Q: The target is the prevent-host-death protein from Actinomycetes: MVTEVQWSELQRDPKQVAQLADQGTVRVRRRDGAPLLLIREDRAEATSEGSITAARALRNVLSHLPHDIAAAALLDEFPWVDVMPADAQAEFVKDFARAFQASAELGEWSILTQTVIEWRSTAAIFADPVLAASLTGPIEGDFGPVPEPVGEAADDSQEG

The starting antibody Fv, numbered sequentially along each chain, is: VH: QVQLVQSGAEVKKPGSSVKVSCKASGGSISDLIISWVRQAPGQGLEWMGWIISRLGVANYAQKFQGRVIITADESSNTAYMELNSLKSEDTAVYYCAKGRLDYSYDSGRYFLSYFDIWGQGTMVTVSS VL: DIVLTQTPLSLPVSLGDQASISCRSSQSVVDSNGNSAFHWYLQKPGQSPKLLIYKVSNRYSGVPDRFSGSGSGTDFTLKISRVEAEDLGVYFCSQYTGPPKLTFGAGTKLELK

Predicted structure:
Amino acid sequence: MVTEVQWSELQRDPKQVAQLADQGTVRVRRRDGAPLLLIREDRAEATSEGSITAARALRNVLSHLPHDIAAAALLDEFPWVDVMPADAQAEFVKDFARAFQASAELGEWSILTQTVIEWRSTAAIFADPVLAASLTGPIEGDFGPVPEPVGEAADDSQEG
Amino acid sequence: QVQLVQSGAEVKKPGSSVKVSCKASGGSISDLIISWVRQAPGQGLEWMGWIISRLGVANYAQKFQGRVIITADESSNTAYMELNSLKSEDTAVYYCAKGRLDYSYDSGRYFLSYFDIWGQGTMVTVSS
Amino acid sequence: DIVLTQTPLSLPVSLGDQASISCRSSQSVVDSNGNSAFHWYLQKPGQSPKLLIYKVSNRYSGVPDRFSGSGSGTDFTLKISRVEAEDLGVYFCSQYTGPPKLTFGAGTKLELK
Repeated sequence: MVTEVQWSELQRDPKQVAQLADQGTVRVRRRDGAPLLLIREDRAEATSEGSITAARALRNVLSHLPHDIAAAALLDEFPWVDVMPADAQAEFVKDFARAFQASAELGEWSILTQTVIEWRSTAAIFADPVLAASLTGPIEGDFGPVPEPVGEAADDSQEG
Repeated sequence: QVQLVQSGAEVKKPGSSVKVSCKASGGSISDLIISWVRQAPGQGLEWMGWIISRLGVANYAQKFQGRVIITADESSNTAYMELNSLKSEDTAVYYCAKGRLDYSYDSGRYFLSYFDIWGQGTMVTVSS
Repeated sequence: DIVLTQTPLSLPVSLGDQASISCRSSQSVVDSNGNSAFHWYLQKPGQSPKLLIYKVSNRYSGVPDRFSGSGSGTDFTLKISRVEAEDLGVYFCSQYTGPPKLTFGAGTKLELK
């Protein structure tokens, strides 16, 4: 249960606000900044410890699997992974596990969110050769691999 | 060739928001990556985020996550950057730029590599 | 984050001089195929940055052949064989070695003595 108070209520009656925080998370509104959360320390610590435990367990499970099987294990949540070549899928699995652990350890979950967004963008480019061509530039010389379209023959294989 | 034209200079108070526009011509915005880069007075360049209009996907630098919203409107051929909860240190020239991707064999992904076409810049001044 | 350190921060020249600007990265920006996403921009006074050199050594369209880029690993150099008045401004290096780490150097101001 999230209870909301004004900053002035915290200043006037800290005992009441503390009692509210014992019952659940308290959202403290401020005029000059983003709202804050007032949470029992033991509850915040348990959440942090649980997140780190989950991240380590995931990394351990995935590290004991061949890369293709590890990638397949994530497909239900991230079905777009399937459009990427096997090497890219393996790198996604490694990055996902690493970003999850970093997010848990630092309490900064935008690390994981941004990692997933960037991989989803890469998968979309692999699936769309017209977009890939427009975004990779008119540079002469050595280009990265041009993705093959799903169900189309746009064959522009290049060596790095 | 694609050209990028930005909206005019703005003066804002702390705590408010600013929305800068970047209109593309000579090409469809749906075929572009539009990136936003800012430059505080006398300072270097700082990347803020990017959008691929066709995919509806925006990516943000960690520093700006939660304060910046990057969008694109294909019907007006215009990208937008909105920066919220402005502070005096947000005083800068804000550029939009056309991004180019490269492929990384080491990471298995496409990544934003360089900016070949830049808008003229929009000065945003945050003062009391 | 990868830190790009440019030297010098200010480079006074006379027109017609050779100029050399260095950019050093805090770790290698070369991939396993020998490619680098390392680039140079010029920002003339009162203007937006313009792409000058991409992927270490490739001149962008319309860039005069007096500009050349070189380097590998952690050390990259931009050279101007004969400085002209239109070359004055601030030069920035940039790199990308992993998501989400697109970074710029602090700039080198090329200015008249």

A: All structures and binding outcomes here are computed predictions rather than measurements.

Q: Is binding preserved, improved or reduced following VH Y110A with VL N33G?

A: Greatly reduced, by prediction, so the starting design remains the incumbent. VH Tyr110 hydrogen-bonds through its backbone to target Thr122 and lies against target Ile125, Phe126, Thr136 and Pro147, while VL Asn33 has no consistent contact. Losing the ring is the likelier cause, but the variant cannot be placed reliably.

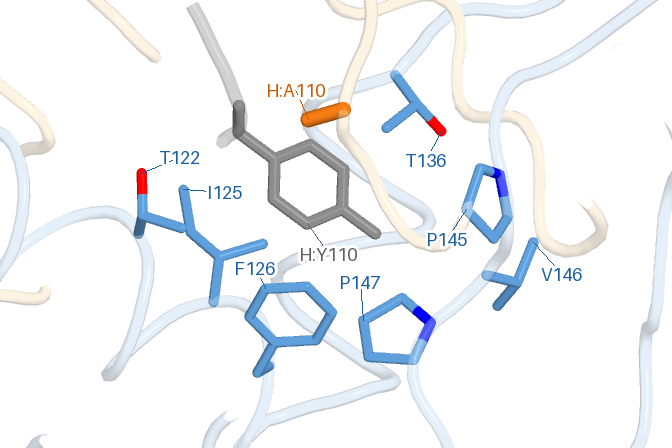
VH Y110A laid onto the earlier pose, with the old side chain gray, the new one orange, and target residues including Thr122, Ile125 and Phe126 blue. In every panel, a dashed line is a polar contact in that particular model; the text goes by what most predictions agree on, which may be fewer bonds.

Q: Would VH L55I with VL Y54L disrupt binding?

A: No, predicted binding looks undisturbed, and the incumbent stays. VH Ile55 keeps target Ala124 but loses Leu131, while VL Leu54 gains target Ile139. As the pose shifts, VH Asn59 meets target Ile117 and VH Gln65 leaves target Ser110, so gains and losses may cancel.

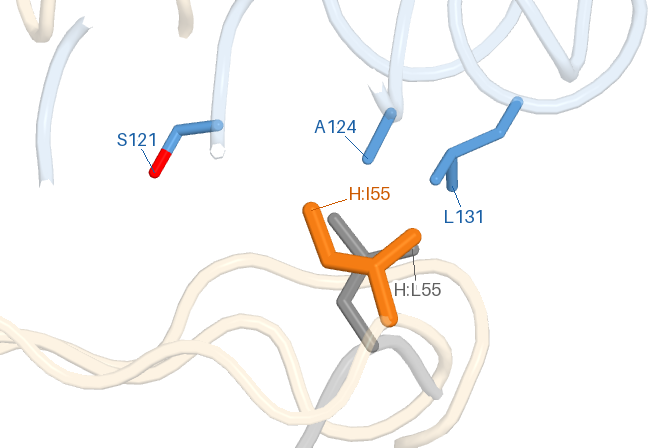
VH L55I with target Ser121, Ala124 and Leu131.

Q: True or false: the variant with VH L55F and R100D binds less tightly than the incumbent.

A: True, it is predicted to bind less tightly and is dropped. VH Leu55 touches target Ala124 and Leu131, and VH Arg100 touches target Gly137. The bulkier ring or the reversed charge could be responsible, but there is no trustworthy pose to show which.

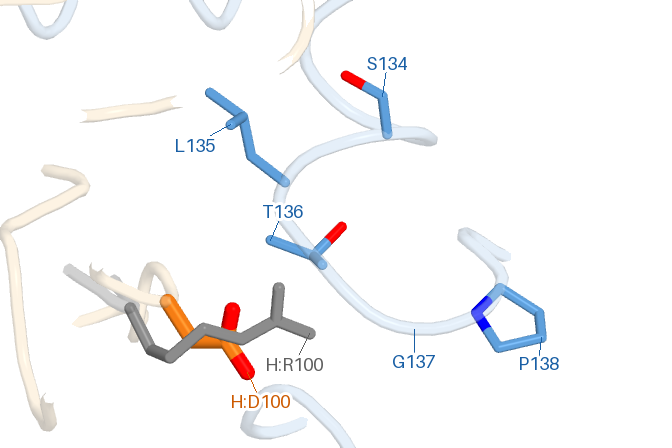
VH R100D with target Ser134 through Pro138.

Q: If VH G108L were made, would binding suffer?

A: No, predicted binding actually improves, making this variant the incumbent. In CDR-H3, Gly108 only grazes the target, whereas leucine rests against target Asp87 and Ala88. It probably covers helical surface that glycine, lacking a side chain, leaves exposed.

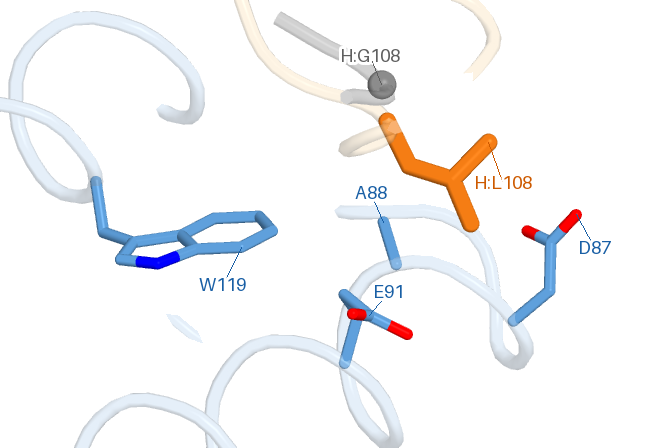
VH G108L with target Asp87, Ala88, Glu91 and Trp119.

Q: How is the thermodynamic favorability of binding affected by VH L55I with Y110F?

A: It goes up in the prediction, and both mutations carry forward. VH Ile55 still touches target Ala124, and VH Phe110 keeps tyrosine's contacts, including the backbone hydrogen bond, so the hydroxyl appears dispensable. Elsewhere, VH Val57 gains target Arg120 and VH Asn59 gains target Ile117. These additions may explain the benefit, though neither mutation can be credited alone.

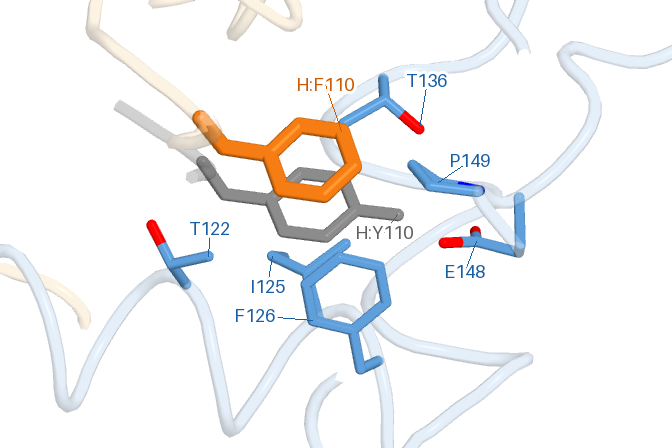
VH Y110F with target Thr122, Ile125, Phe126 and Thr136.

Q: Does binding get worse or better with VH Y114R?

A: Most likely neither, by prediction, so the incumbent stands. VH Tyr114 leans on target Ile139, while arginine finds no lasting partner. That contact seems to contribute little by itself.

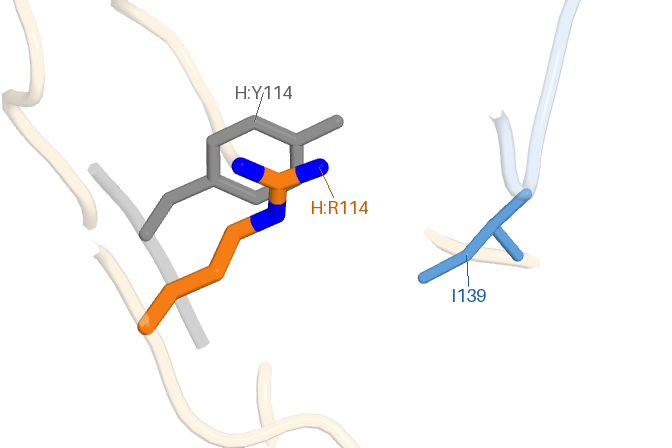
VH Y114R with target Ile139.

Q: Is binding preserved, improved or reduced following VH I33L with S53Q?

A: Improved, as modelled, and this variant becomes the incumbent. The mutated residues do not explain it: VH Leu33 has less contact with target Leu135 than isoleucine does, and neither residue at VH 53 engages the target steadily. The benefit may come from a shifted pose, which brings VH Ile52 onto target Leu135 and VH Ile55 onto target Ile125 and Leu131. In exchange, VH Asp31 loses a backbone hydrogen bond to target Ser134, and VH Val57 leaves target Ile117 and Arg120.

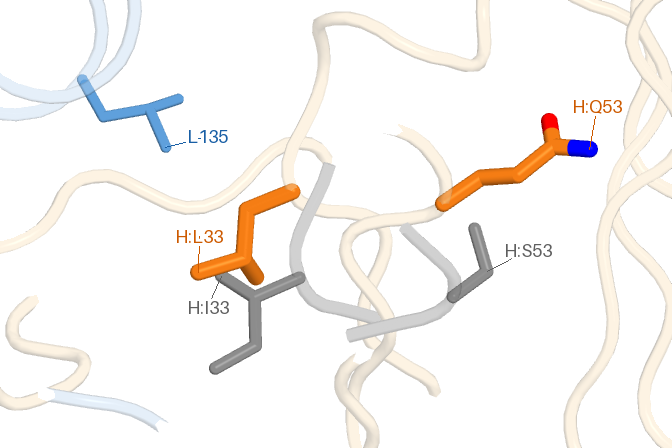
VH I33L and S53Q with target Leu135.

Q: True or false: the VH G99N variant binds less tightly than the incumbent.

A: True, its predicted binding is weaker, so glycine stays. VH Gly99 just brushes target Leu135, and asparagine makes no stable contact. The pose moves, separating VH Ile52 from target Leu135, VH Leu108 from target Glu91 and VL Tyr60 from target Ile139. Glycine's small size or flexibility may help seat CDR-H3.

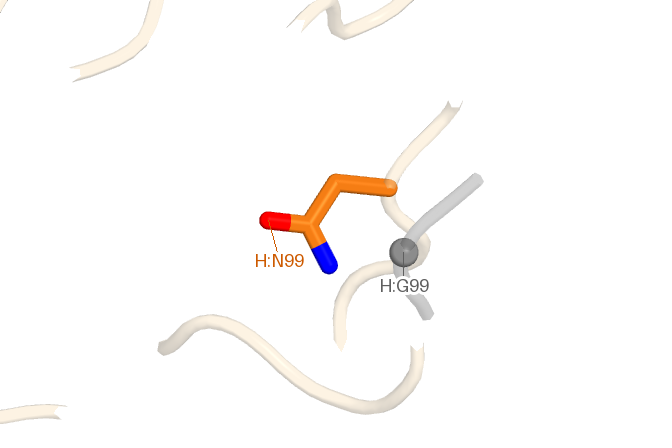
VH G99N, with no target residue close enough to draw.

Q: If VH I52G and Y114R were made, would binding suffer?

A: Yes, it is expected to suffer, and neither is kept. VH Gly52 cannot reach target Leu135, and VH Arg114 only skims target Ile139. The altered pose adds contacts, including backbone hydrogen bonds to target Ser134 and Arg120, but takes VH Ile55 off target Ile125 and Leu131. Since Y114R alone is neutral in an earlier incumbent, I52G is the likelier cause.

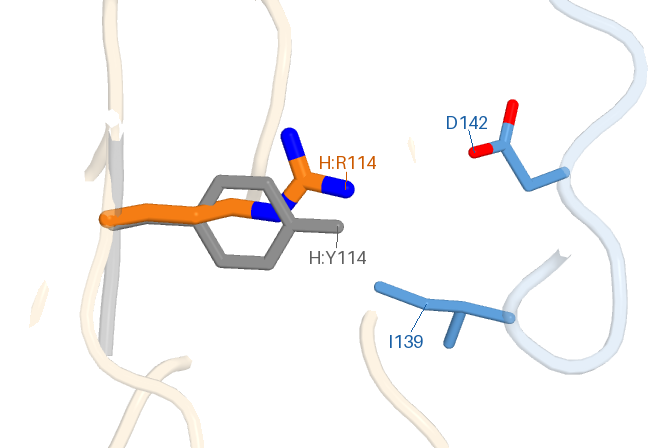
VH Y114R with target Ile139 and Asp142, the old binder laid onto the new pose.

Q: How do VH L108I and VL D31S together affect the favorability of binding?

A: It goes down in the prediction, leaving the incumbent in place. VH Ile108 keeps target Asp87 and Ala88 but loses Glu91, while VL 31 has no regular contact either way. The pose shifts, and despite gains elsewhere, VH Ile55 again leaves target Ile125 and Leu131. Isoleucine branches nearer the backbone and may fit less well, though the VL mutation could also contribute.

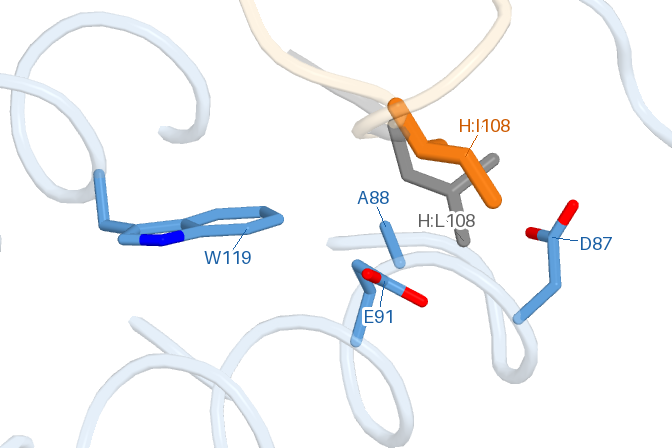
VH L108I with target Asp87, Ala88, Glu91 and Trp119.

Q: Is binding worse or better with VL R59K?

A: Most likely neither; the prediction is about level, and arginine stays. This CDR-L2 mutation conserves the positive charge, and neither side chain holds a contact with the target.

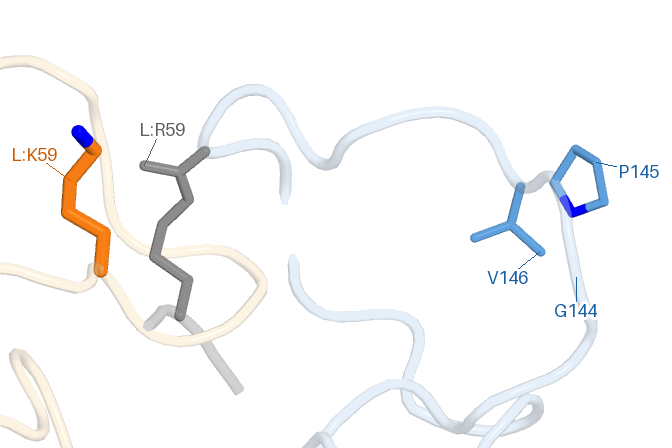
VL R59K with target Gly144, Pro145 and Val146.

Q: Is binding preserved, improved or reduced following VH L101T with S107V?

A: Sharply reduced, as computed, so both are discarded. VH Thr101 keeps its contact and backbone hydrogen bond with target Leu135 but loses target Ile125. VH Ser107 lightly touches target Glu91 and Trp119, whereas valine has no steady partner. The pose also shifts, trading several contacts and breaking the hydrogen bond from VH Asn59 to target Ser121. Shorter, polar threonine plausibly suits this hydrophobic patch poorly, but its effect is not isolated.

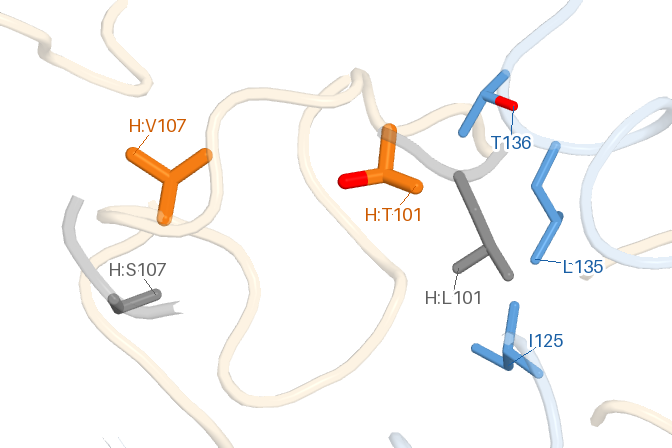
VH L101T and S107V with target Ile125, Leu135 and Thr136.

Q: Would VL N58Y disrupt binding?

A: No, modelled binding looks undisturbed, and the incumbent remains. Neither asparagine nor tyrosine consistently reaches the target from this CDR-L2 position, so the ring seems to add nothing.

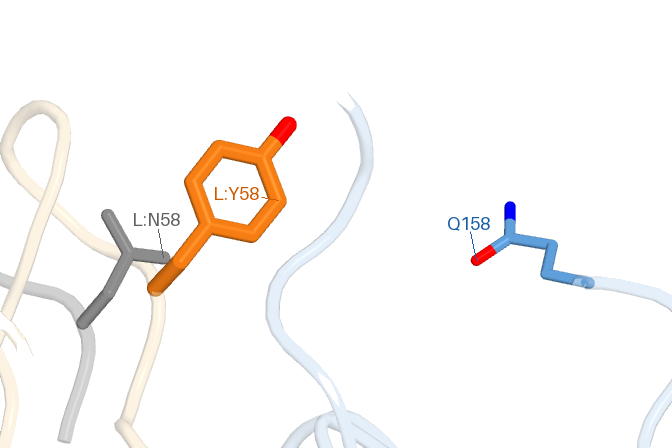
VL N58Y with target Gln158.

Q: True or false: the variant with VH Y105H and F110T binds less tightly than the incumbent.

A: True, far less tightly by prediction, and it is dropped. VH Tyr105 only grazes target Glu159, but VH Phe110 nestles among target Thr122, Ile125, Phe126 and Thr136. No dependable pose emerges for the variant. As with Y110A, the missing ring is the probable cause, although both variants carry a second mutation.

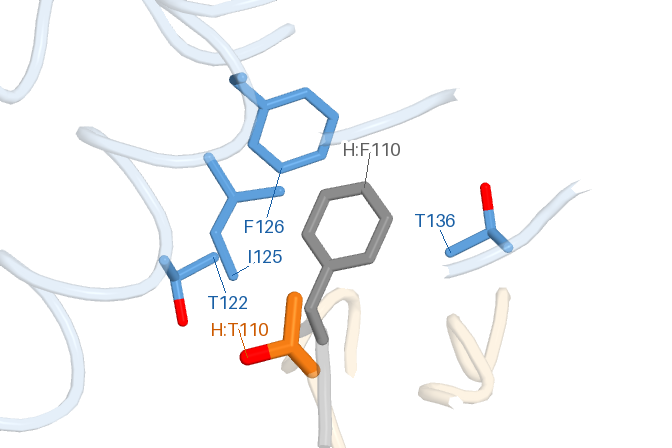
VH F110T with target Thr122, Ile125, Phe126 and Thr136.

Q: If VL Y54W were made, would binding suffer?

A: No, it is predicted to hold steady, and tyrosine stays. Either ring at this framework position meets target Ile139. A shift in pose brings VL Pro99 against target Glu118, without evident benefit.

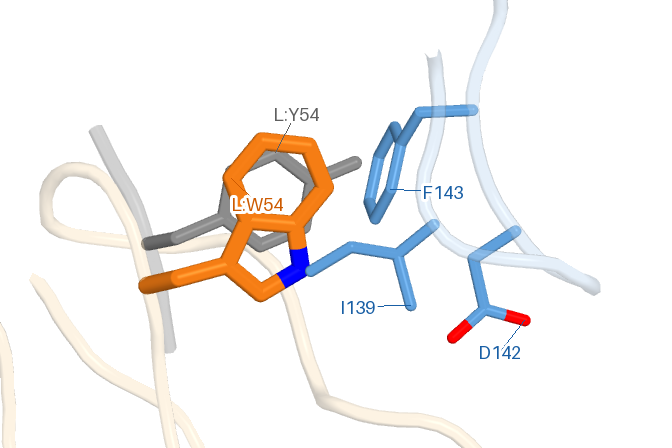
VL Y54W with target Ile139, Asp142 and Phe143.

Q: Which design is best overall?

A: The incumbent, carrying VH I33L, S53Q, L55I, G108L and Y110F with VL unchanged. It is predicted to bind far better than the start, with moderate confidence in the modelled interface. Its sequence is: VH: QVQLVQSGAEVKKPGSSVKVSCKASGGSISDLLISWVRQAPGQGLEWMGWIIQRIGVANYAQKFQGRVIITADESSNTAYMELNSLKSEDTAVYYCAKGRLDYSYDSLRFFLSYFDIWGQGTMVTVSS VL: DIVLTQTPLSLPVSLGDQASISCRSSQSVVDSNGNSAFHWYLQKPGQSPKLLIYKVSNRYSGVPDRFSGSGSGTDFTLKISRVEAEDLGVYFCSQYTGPPKLTFGAGTKLELK

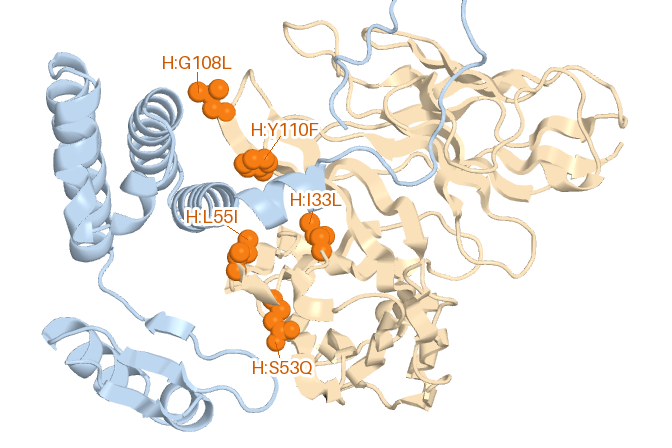
The final complex, with the target pale blue, the binder pale orange and side chains that differ from the start as orange spheres.

Q: What does this target want from a binder?

A: The predictions favor hydrophobic coverage of target Ile125, Phe126, Leu131 and Leu135 by CDR-H3 and CDR-H2. In VH, that suggests an aromatic ring at 110, leucine at 101 and aliphatic side chains such as isoleucine at 52 and 55. VH Leu108 extends the interface to target Asp87, Ala88 and Glu91, and is the only gain traced to a single mutation.

Polar contacts accompany this core. Backbone hydrogen bonds link VH Leu101 to target Leu135 and VH Phe110 to target Thr122. Salt bridges join VH Arg54 to target Asp128 and VH Arg109 to target Glu118, though no variant replaces either arginine.

VH 114 and VL 54, 58 and 59 tolerate the mutations tried but offer no predicted gain. The predictions disfavor asparagine in place of VH Gly99 and, on the less certain evidence of paired mutations, small side chains at VH 52, 101 or 110, isoleucine at VH 108, and VH L55F combined with R100D.